# Editing a nanobody against a DinB-like domain

A glutamate flanked by histidines marks this site on a DinB-like domain-containing protein from Propionibacteriaceae. It sits on a helix, with aromatic side chains and acidic loops nearby. Every structure and outcome here comes from computer prediction, and none is measured.

Target: MAGFEGCAQCGFRPIRPLSAIPARLTDSIGRWRVVLERADVAVRPEPDVWSPLEYACHVLDVHRVFTTRVEQMRSEDTPTFAEWDGEVAAVEGDYNARDPRSVASDYETAAHRAAELFAALEEDAWQRPGLRADGMRFTIASLADYWLHEVQHHLADAER

Starting nanobody: DVQLVESGGGLVQAGGSLRVSCAASGRTLSLYAVGWFRQAPGKEREFVAAIPRRGGSTYYADSVKGRFTISRDSAKNTVYLQMNSLKPEDTAVYYCAAGNSGFFFDLIMEPKYQYWGQGTQVTVSS

Modelled complex:
């Protein structure tokens, strides 16, 4: 399968060696904390454009959801992931009303849990498959590329 | 359902500029990610640019980065593709598409777009 080679927009490239993923996740904690300390973190630049706080909450939930997906792929034979709609999550979670300090703390917890999960993966686990509800197939390795690109792209946007 | 109508195509000299528009009816485009794709004669349709819902950063194919700009005017329910420094290889039918995917991974993938316009021809002469 032709894979994702990189994102020229945010500079993301698939993380290799795969053993470097935990450090990349941990590194994101401090960068998001800096974003979340900004006085205008909850200010939407336009009514239909999310604030940095909303994107931080989105990425926090991405960590939680994708950690569950990887855990399923470790323990089940080709699981189909539960659907997750980021727009629904944002409305139900009232993202822009969240306390930025609490979001930073929750982000740190979720990112460390994700890093520990990846650090604990056995070499043969990286090729274990899973299915997204729309039928898209992933291995743990390609899901990690998908996951970490989402995190990096939003962080890059928020830091600008 | 949303209906998409492209407009603004035409003939332009190499080095010139052109703006194509994607106007929507039926539903608000802010509910969707919007992508531009193009198809030259005898070639497969290829990704050009996308704007995610909620206005995260726009995304571009390497071949157009720095020359093309996608933007959204929510009040007009319209997405634009401003094309500058046009080259003959930019000649194609340009299609606007809308999908409900919220992830960057999906923005470049044609199957993730449920609604498509009929296209507008852009021809760049040398």
């Amino acid at each position: 399968m032709a894979g994702f080679e990189g994102c020229a927009q945010c500079g993301f490239r698939p993380i290799r060696p795969l053993s470097a993923i935990p450090a990349r996740l941990t590194d994101s904690i401090g960068r998001w904390r800096v974003v979340l300390e900004r006085a205008d973190v909850a200010v939407r630049p336009e009514p239909d454009v999310w604030s940095p706080l909303e994107y931080a909450c989105h990425v926090l939930d991405v960590h939680r959801v994708f950690t569950t997906r990887v855990e399923q792929m470790r323990s089940e034979d080709t699981p189909t992931f539960a659907e997750w709609d980021g727009e629904v999550a944002a409305v139900e979670g009232d993202y822009n009303a969240r306390d930025p300090r609490s979001v930073a703390s929750d982000y740190e917890t979720a990112a460390h849990r994700a890093a520990e999960l990846f650090a604990a993966l056995e070499e043969d686990a990286w090729q274990r498959p899973g299915l997204r509800a729309d039928g898209m197939r992933f291995t743990i390795a390609s899901l990690a590329d998908y996951w970490l690109h989402e995190v990096q792209h939003h962080l890059a946007d928020a830091e600008r | 359902d949303v209906q998409l109508v492209e407009s603004g195509g035409g003939l332009v000299q190499a080095g010139g500029s052109l703006r194509v528009s994607c106007a929507a009816s039926g539903r608000t485009l802010s509910l969707y990610a919007v992508g531009w794709f193009r198809q030259a004669p005898g070639k497969e349709r290829e990704f050009v640019a996308a704007i995610p819902r909620r206005g995260g950063s726009t995304y571009y194919a390497d071949s157009v980065k720095g020359r093309f700009t996608i933007s959204r005017d929510s009040a007009k329910n319209t997405v634009y593709l401003q094309m500058n420094s046009l080259k003959p290889e930019d000649t194609a039918v340009y299609y606007c598409a809308a999908g409900n995917s919220g992830f960057f991974f999906d923005l470049i993938m044609e199957p993730k777009y449920q609604y498509w316009g009929q296209g507008t021809q852009v021809t760049v002469s040398s």

Numbering is sequential along each chain, with no antibody scheme applied. Each step edits the best binder so far, called the parent.

## Step 1: F104S

Against the parent, F104S is predicted to leave a poorer binder. Binder F104, in CDR3, lies against target H149, E150, H153 and H154. Serine keeps the backbone hydrogen bond to E150 and adds bonds to E150 and H154, but packs only on H153. The polar contacts apparently cannot replace a broad ring.

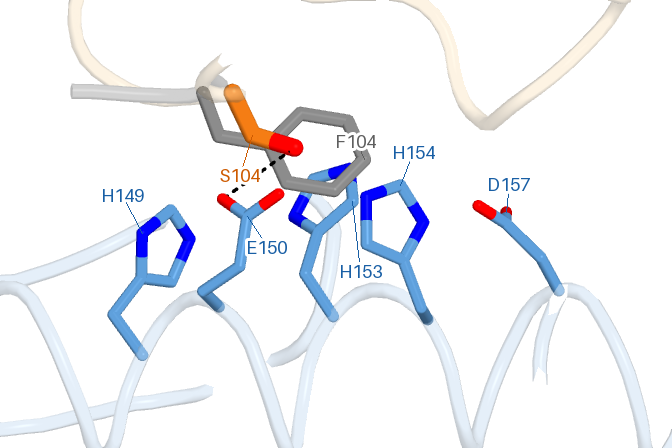
F104S beside target H149, E150, H153 and H154, with the old side chain gray, the new one orange and target residues blue. Dashes in these pictures mark polar contacts in a single prediction; the text follows the consensus of the predictions, so the two can differ.

## Step 2: R53G/Y59K/G102N

The predicted verdict on R53G/Y59K/G102N is strongly destabilizing for binding. In the parent's CDR2, R53 rests on target E87 and Y59 on target C7 and Q9, while G102 in CDR3 grazes target E150. The variant has no reliable placement, and the three edits cannot be judged separately.

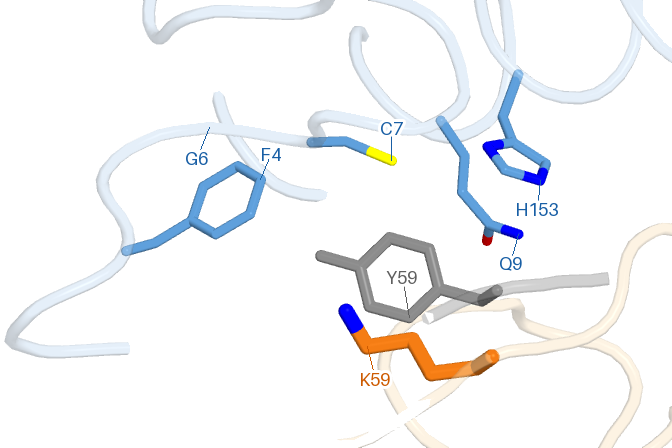
Y59K near target F4, G6, C7 and Q9.

## Step 3: R54G

R54G is expected to lower affinity sharply. Binder R54, in CDR2, forms a salt bridge with target E87, packs on W50, and makes backbone hydrogen bonds with W50 and Y55. With glycine, no convincing complex emerges. Losing the long, positive side chain probably removes an anchor and may loosen the loop.

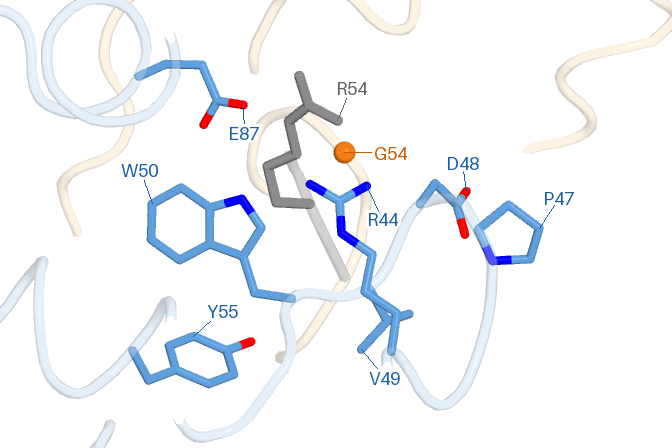
R54G among target R44, W50, Y55 and E87.

## Step 4: G55K/G102A/F104W

G55K/G102A/F104W is predicted to leave a much poorer binder. The parent's G55, in CDR2, skims target D48, V49 and Y55, its G102 skims E150, and its F104 covers the histidines. Every edit adds bulk, so crowding is plausible, but the modelled complex is too uncertain to locate it.

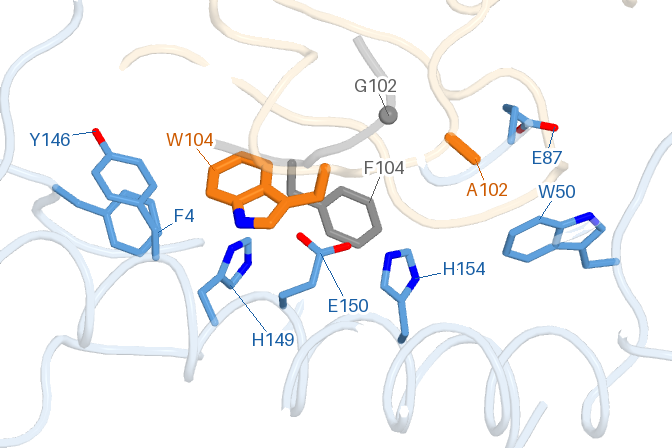
F104W and G102A near target W50, H149, E150 and H154.

## Step 5: F103N

For F103N, the computed verdict is strongly destabilizing. Binder F103, in CDR3, nestles against target F66, W84, Y146 and E150. Asparagine offers a short polar amide to this largely aromatic pocket, and no dependable binding arrangement is found. The pocket likely needs a nonpolar occupant.

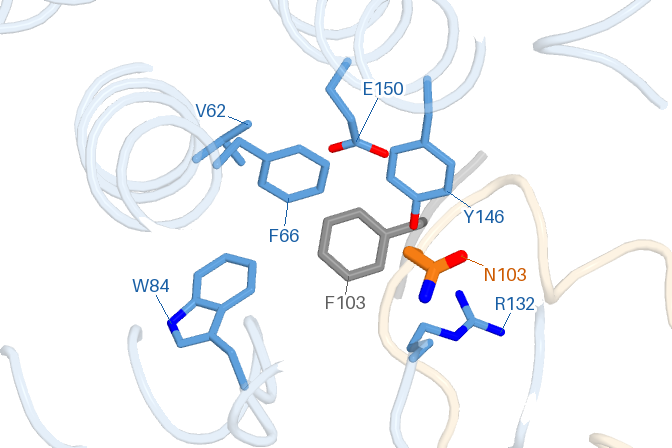
F103N facing target F66, W84, Y146 and E150.

## Step 6: M109I

M109I is expected to leave affinity about intact. Binder M109, in CDR3, leans on target M136, whereas the shorter, branched isoleucine only brushes M136 and R132. That packing seems to contribute little. The starting design remains the parent.

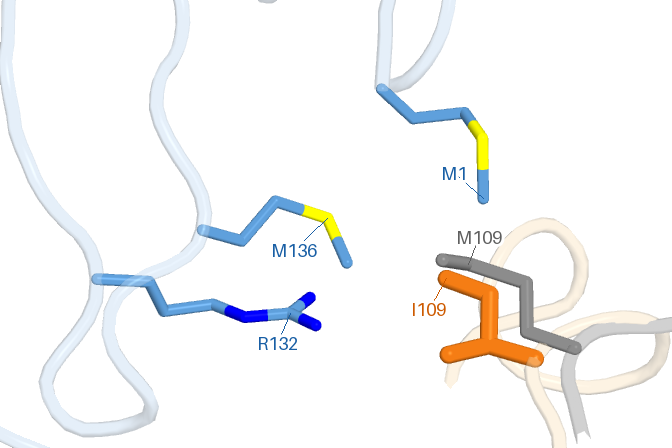
M109I beside target M1, R132 and M136.

## Step 7: G102S

G102S is predicted to make a better binder than the parent. Glycine hardly reaches target E150, but serine packs on target W84 and hydrogen-bonds to the backbone of G86. Binder F105 also gains contact with target M136. A small hydroxyl group seems well suited to fastening CDR3 to this exposed backbone. G102S is carried forward.

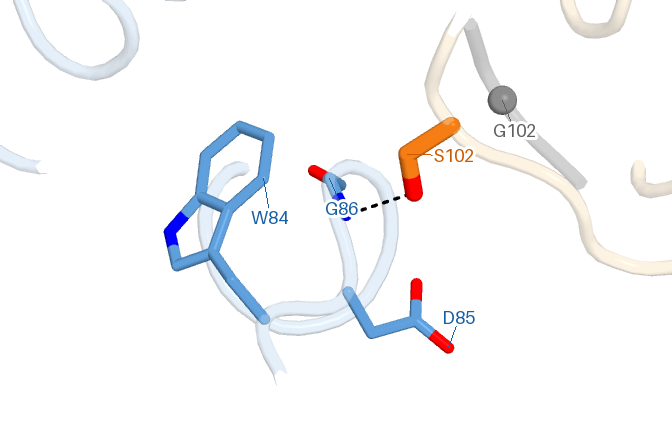
G102S beside target W84, D85 and G86.

## Step 8: T28H/S30R/G55P

The prediction for T28H/S30R/G55P is a large destabilization of binding. In the parent's CDR1, T28 grazes target D48 and S30 hydrogen-bonds to it, while G55 in CDR2 lies near target V49 and Y55. The variant cannot be placed with confidence. Proline could distort the CDR2 turn, though either CDR1 edit could also be responsible.

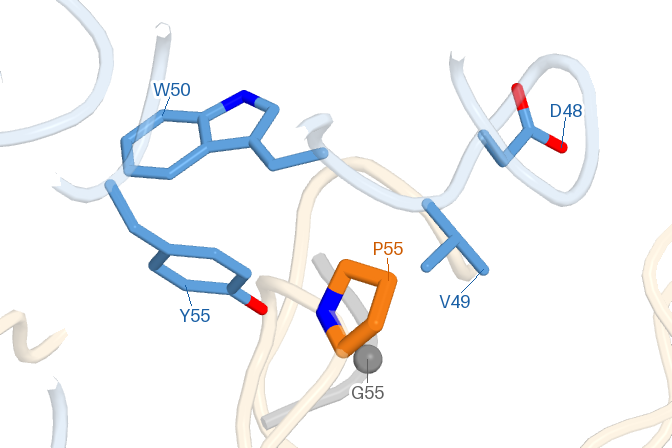
G55P near target D48, V49, W50 and Y55, with the variant laid onto the parent's pose.

## Step 9: R54Y

R54Y is expected to reduce affinity greatly. The parent's arginine bonds to the backbone of target D48 as well as engaging W50, Y55 and E87. Tyrosine is large but cannot form the E87 salt bridge, and the model settles on no trustworthy complex. Taken with R54G, this suggests that bulk alone is insufficient.

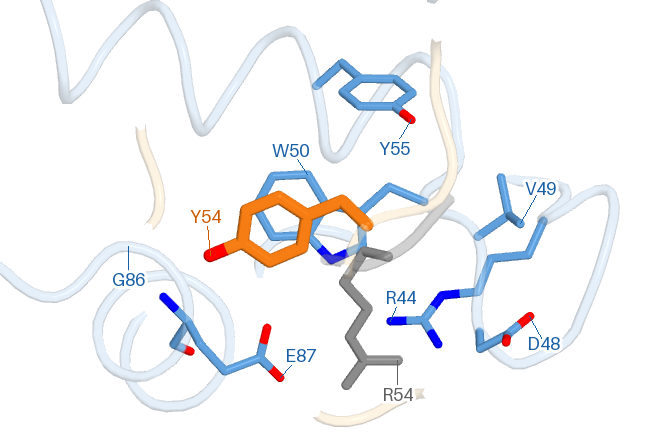
R54Y among target D48, W50, Y55 and E87.

## Step 10: S30G/R54E/T58L

Against the parent, S30G/R54E/T58L is predicted to bind far less well. Binder S30 loses the hydroxyl that bonded to target D48, position 54 turns negative where it paired with target E87, and leucine replaces a CDR2 threonine that just reaches target Q9. No secure placement results. Charge repulsion is a reasonable suspect, but is not tested alone.

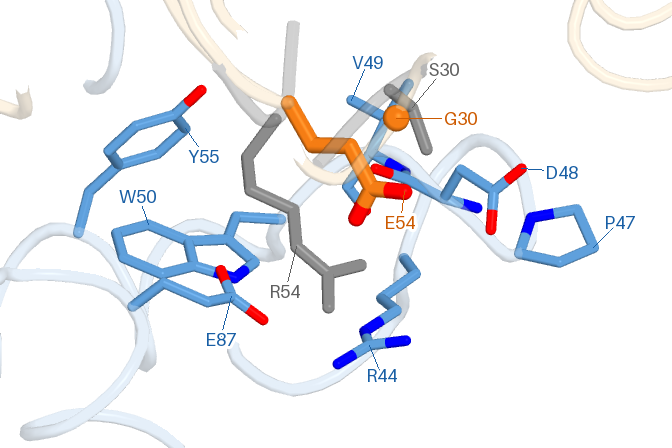
R54E and S30G near target R44, D48, W50 and E87, with the variant laid onto the parent's pose.

## Step 11: T28N/R53H/S57Q

T28N/R53H/S57Q receives a strongly destabilizing verdict in the prediction. The parent's T28 is marginal to target D48, its R53 forms a salt bridge with target D85, and its S57, in CDR2, hydrogen-bonds to target H153 and D157. Histidine is mostly uncharged and glutamine is longer than serine, so either might disturb these contacts. The variant's position is too uncertain to tell.

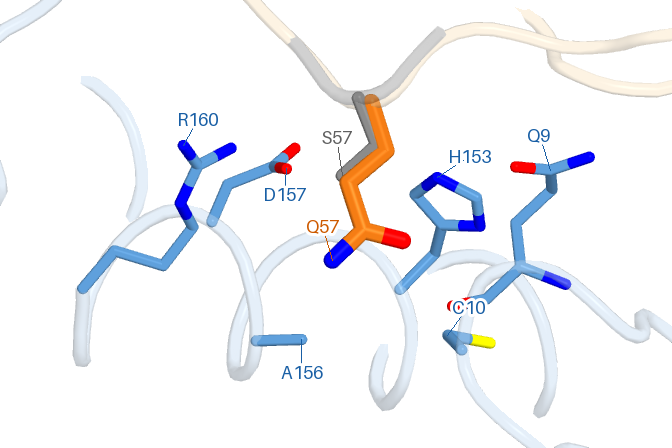
S57Q near target Q9, H153 and D157.

## Step 12: F104A

F104A is expected to lower affinity. Alanine retains the backbone bond to target E150 and touches H153, but gives up packing on E150 and H154. Elsewhere, binder R54 and S57 lose bonds to target D48 and H153, respectively, although binder K65 gains one to target A8. As with serine, a small side chain seems to leave the histidine surface undercovered.

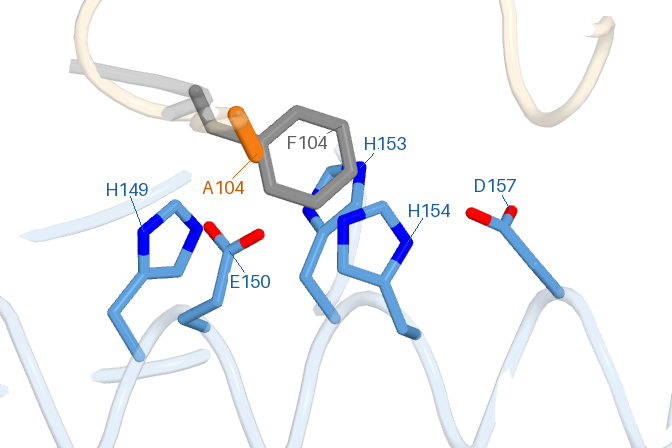
F104A against target H149, E150, H153 and H154.

## Step 13: S102A

S102A is predicted to leave a poorer binder than the parent. Removing the hydroxyl ends the bond to the backbone of target G86, and alanine only grazes H58, W84, G86 and E150. Binder S57 also loses a bond to target H153. Serine's advantage therefore probably comes from its hydroxyl more than its size.

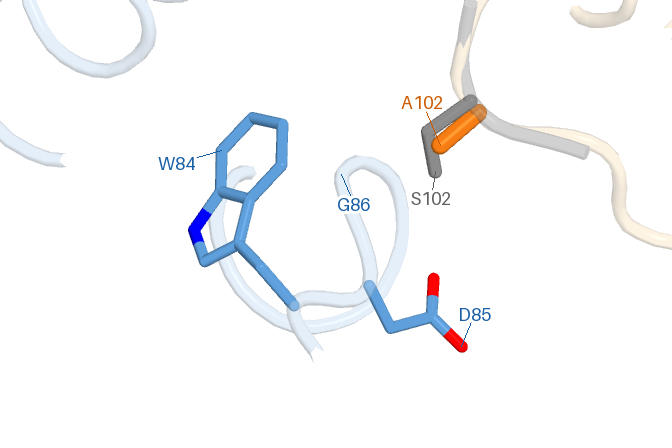
S102A beside target W84, D85 and G86.

## Step 14: G56T/S57T/S102G

The computed verdict on G56T/S57T/S102G is a severe destabilization. Binder G56 bonds through its backbone to target Y55, S57 to target H153 and D157, and S102 to target G86. No credible complex forms. The starting design docked with G102, so the two branched threonines in CDR2 probably share the responsibility.

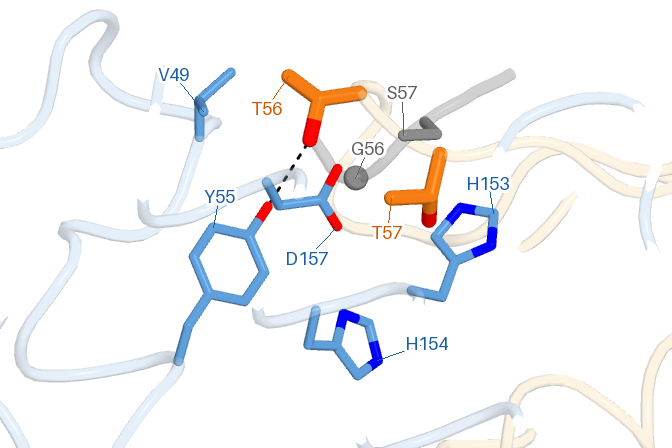
S57T and G56T near target Y55, H153 and D157.

## Step 15: R54Y/F105L/K112A

R54Y/F105L/K112A is expected to lower affinity substantially. This variant does dock, with binder Y54 merely brushing target D48 and E87 in place of arginine's network. In CDR3, L105 keeps target F4 and Y146 and adds H149, but loses M1 and M136. Binder A112 has no lasting contact, giving up lysine's salt bridge to target D134. R54Y already fares badly alone, so the cost of the other two edits is unknown.

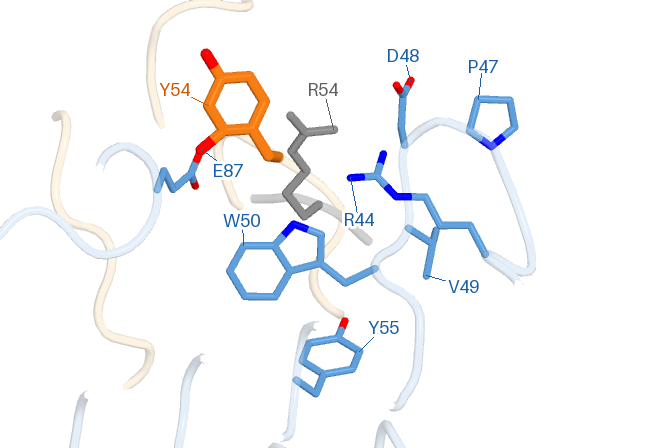
R54Y near target D48, W50, Y55 and E87.

## Step 16: R53K/T58P/F103L

Against the parent, R53K/T58P/F103L is predicted to give a much better binder. Binder K53 trades arginine's salt bridge with target D85 for one with E87 and adds a backbone bond to target Y55. Binder P58 only skims target Q9 and H153, and L103 packs on target F66, W84 and E150 just as phenylalanine did.

Nearby, binder S57 gains packing on target Q9 and a backbone bond to H153, and binder Y59 reaches target F4. Binder S30 and S102 lose packing on target D48 and W84, respectively. Proline may stiffen CDR2 in a useful shape, but no edit can be credited alone. All three are carried forward.

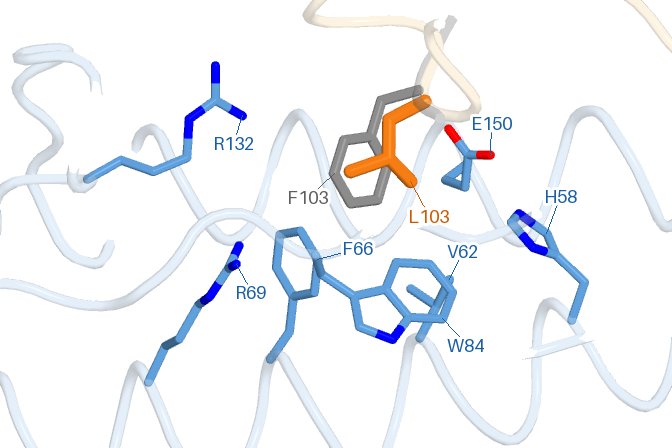
F103L among target V62, F66, W84 and E150.

## Step 17: L31N/S57T/S102Q

L31N/S57T/S102Q is predicted to be strongly destabilizing for binding. In CDR1, N31 drops leucine's contact with target D48. Binder T57 keeps its bonds to target D157 and its backbone bond to H153, but loses the other H153 bond and the Q9 packing. Binder Q102 reaches target W50 and E87 while giving up the G86 backbone bond. The losses are spread over three loops and cannot be ranked.

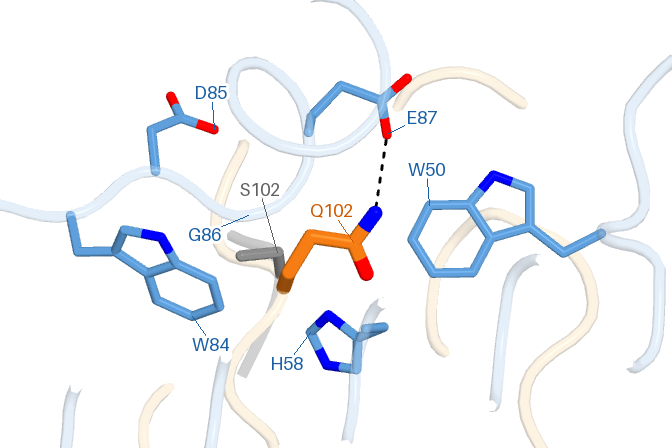
S102Q near target W50, W84, G86 and E87.

## What this target wants

The best design comes from step 16 and carries R53K/T58P/G102S/F103L. It is predicted to bind far better than the start, with a confidently modelled interface.

Final nanobody: DVQLVESGGGLVQAGGSLRVSCAASGRTLSLYAVGWFRQAPGKEREFVAAIPKRGGSPYYADSVKGRFTISRDSAKNTVYLQMNSLKPEDTAVYYCAAGNSSLFFDLIMEPKYQYWGQGTQVTVSS

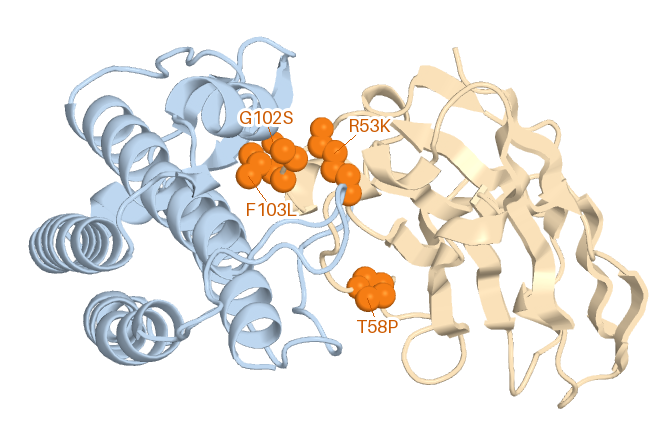
The whole final complex, with the target pale blue, the binder pale orange and side chains that differ from the start as orange spheres.

In CDR2, the predictions favor arginine at binder position 54, reaching target W50 and E87, with a second positive side chain at 53. The best design follows these with G55, G56, S57 and P58, the serine bonding to target H153 and D157, although support for this stretch comes only from combined edits.

In CDR3, they favor serine at 102 for the backbone of target G86, a nonpolar residue at 103 for the F66/W84 pocket, and phenylalanine at 104 across the histidines. Binder F105 adds packing, and D106 and K112 pair with target R132 and D134, but none is tested alone. Position 109 accepts methionine or isoleucine.

The predictions argue against replacing R54, putting a short polar residue at 103, shrinking F104 or removing the S102 hydroxyl. More tentatively, they discourage added bulk at binder positions 55 to 57.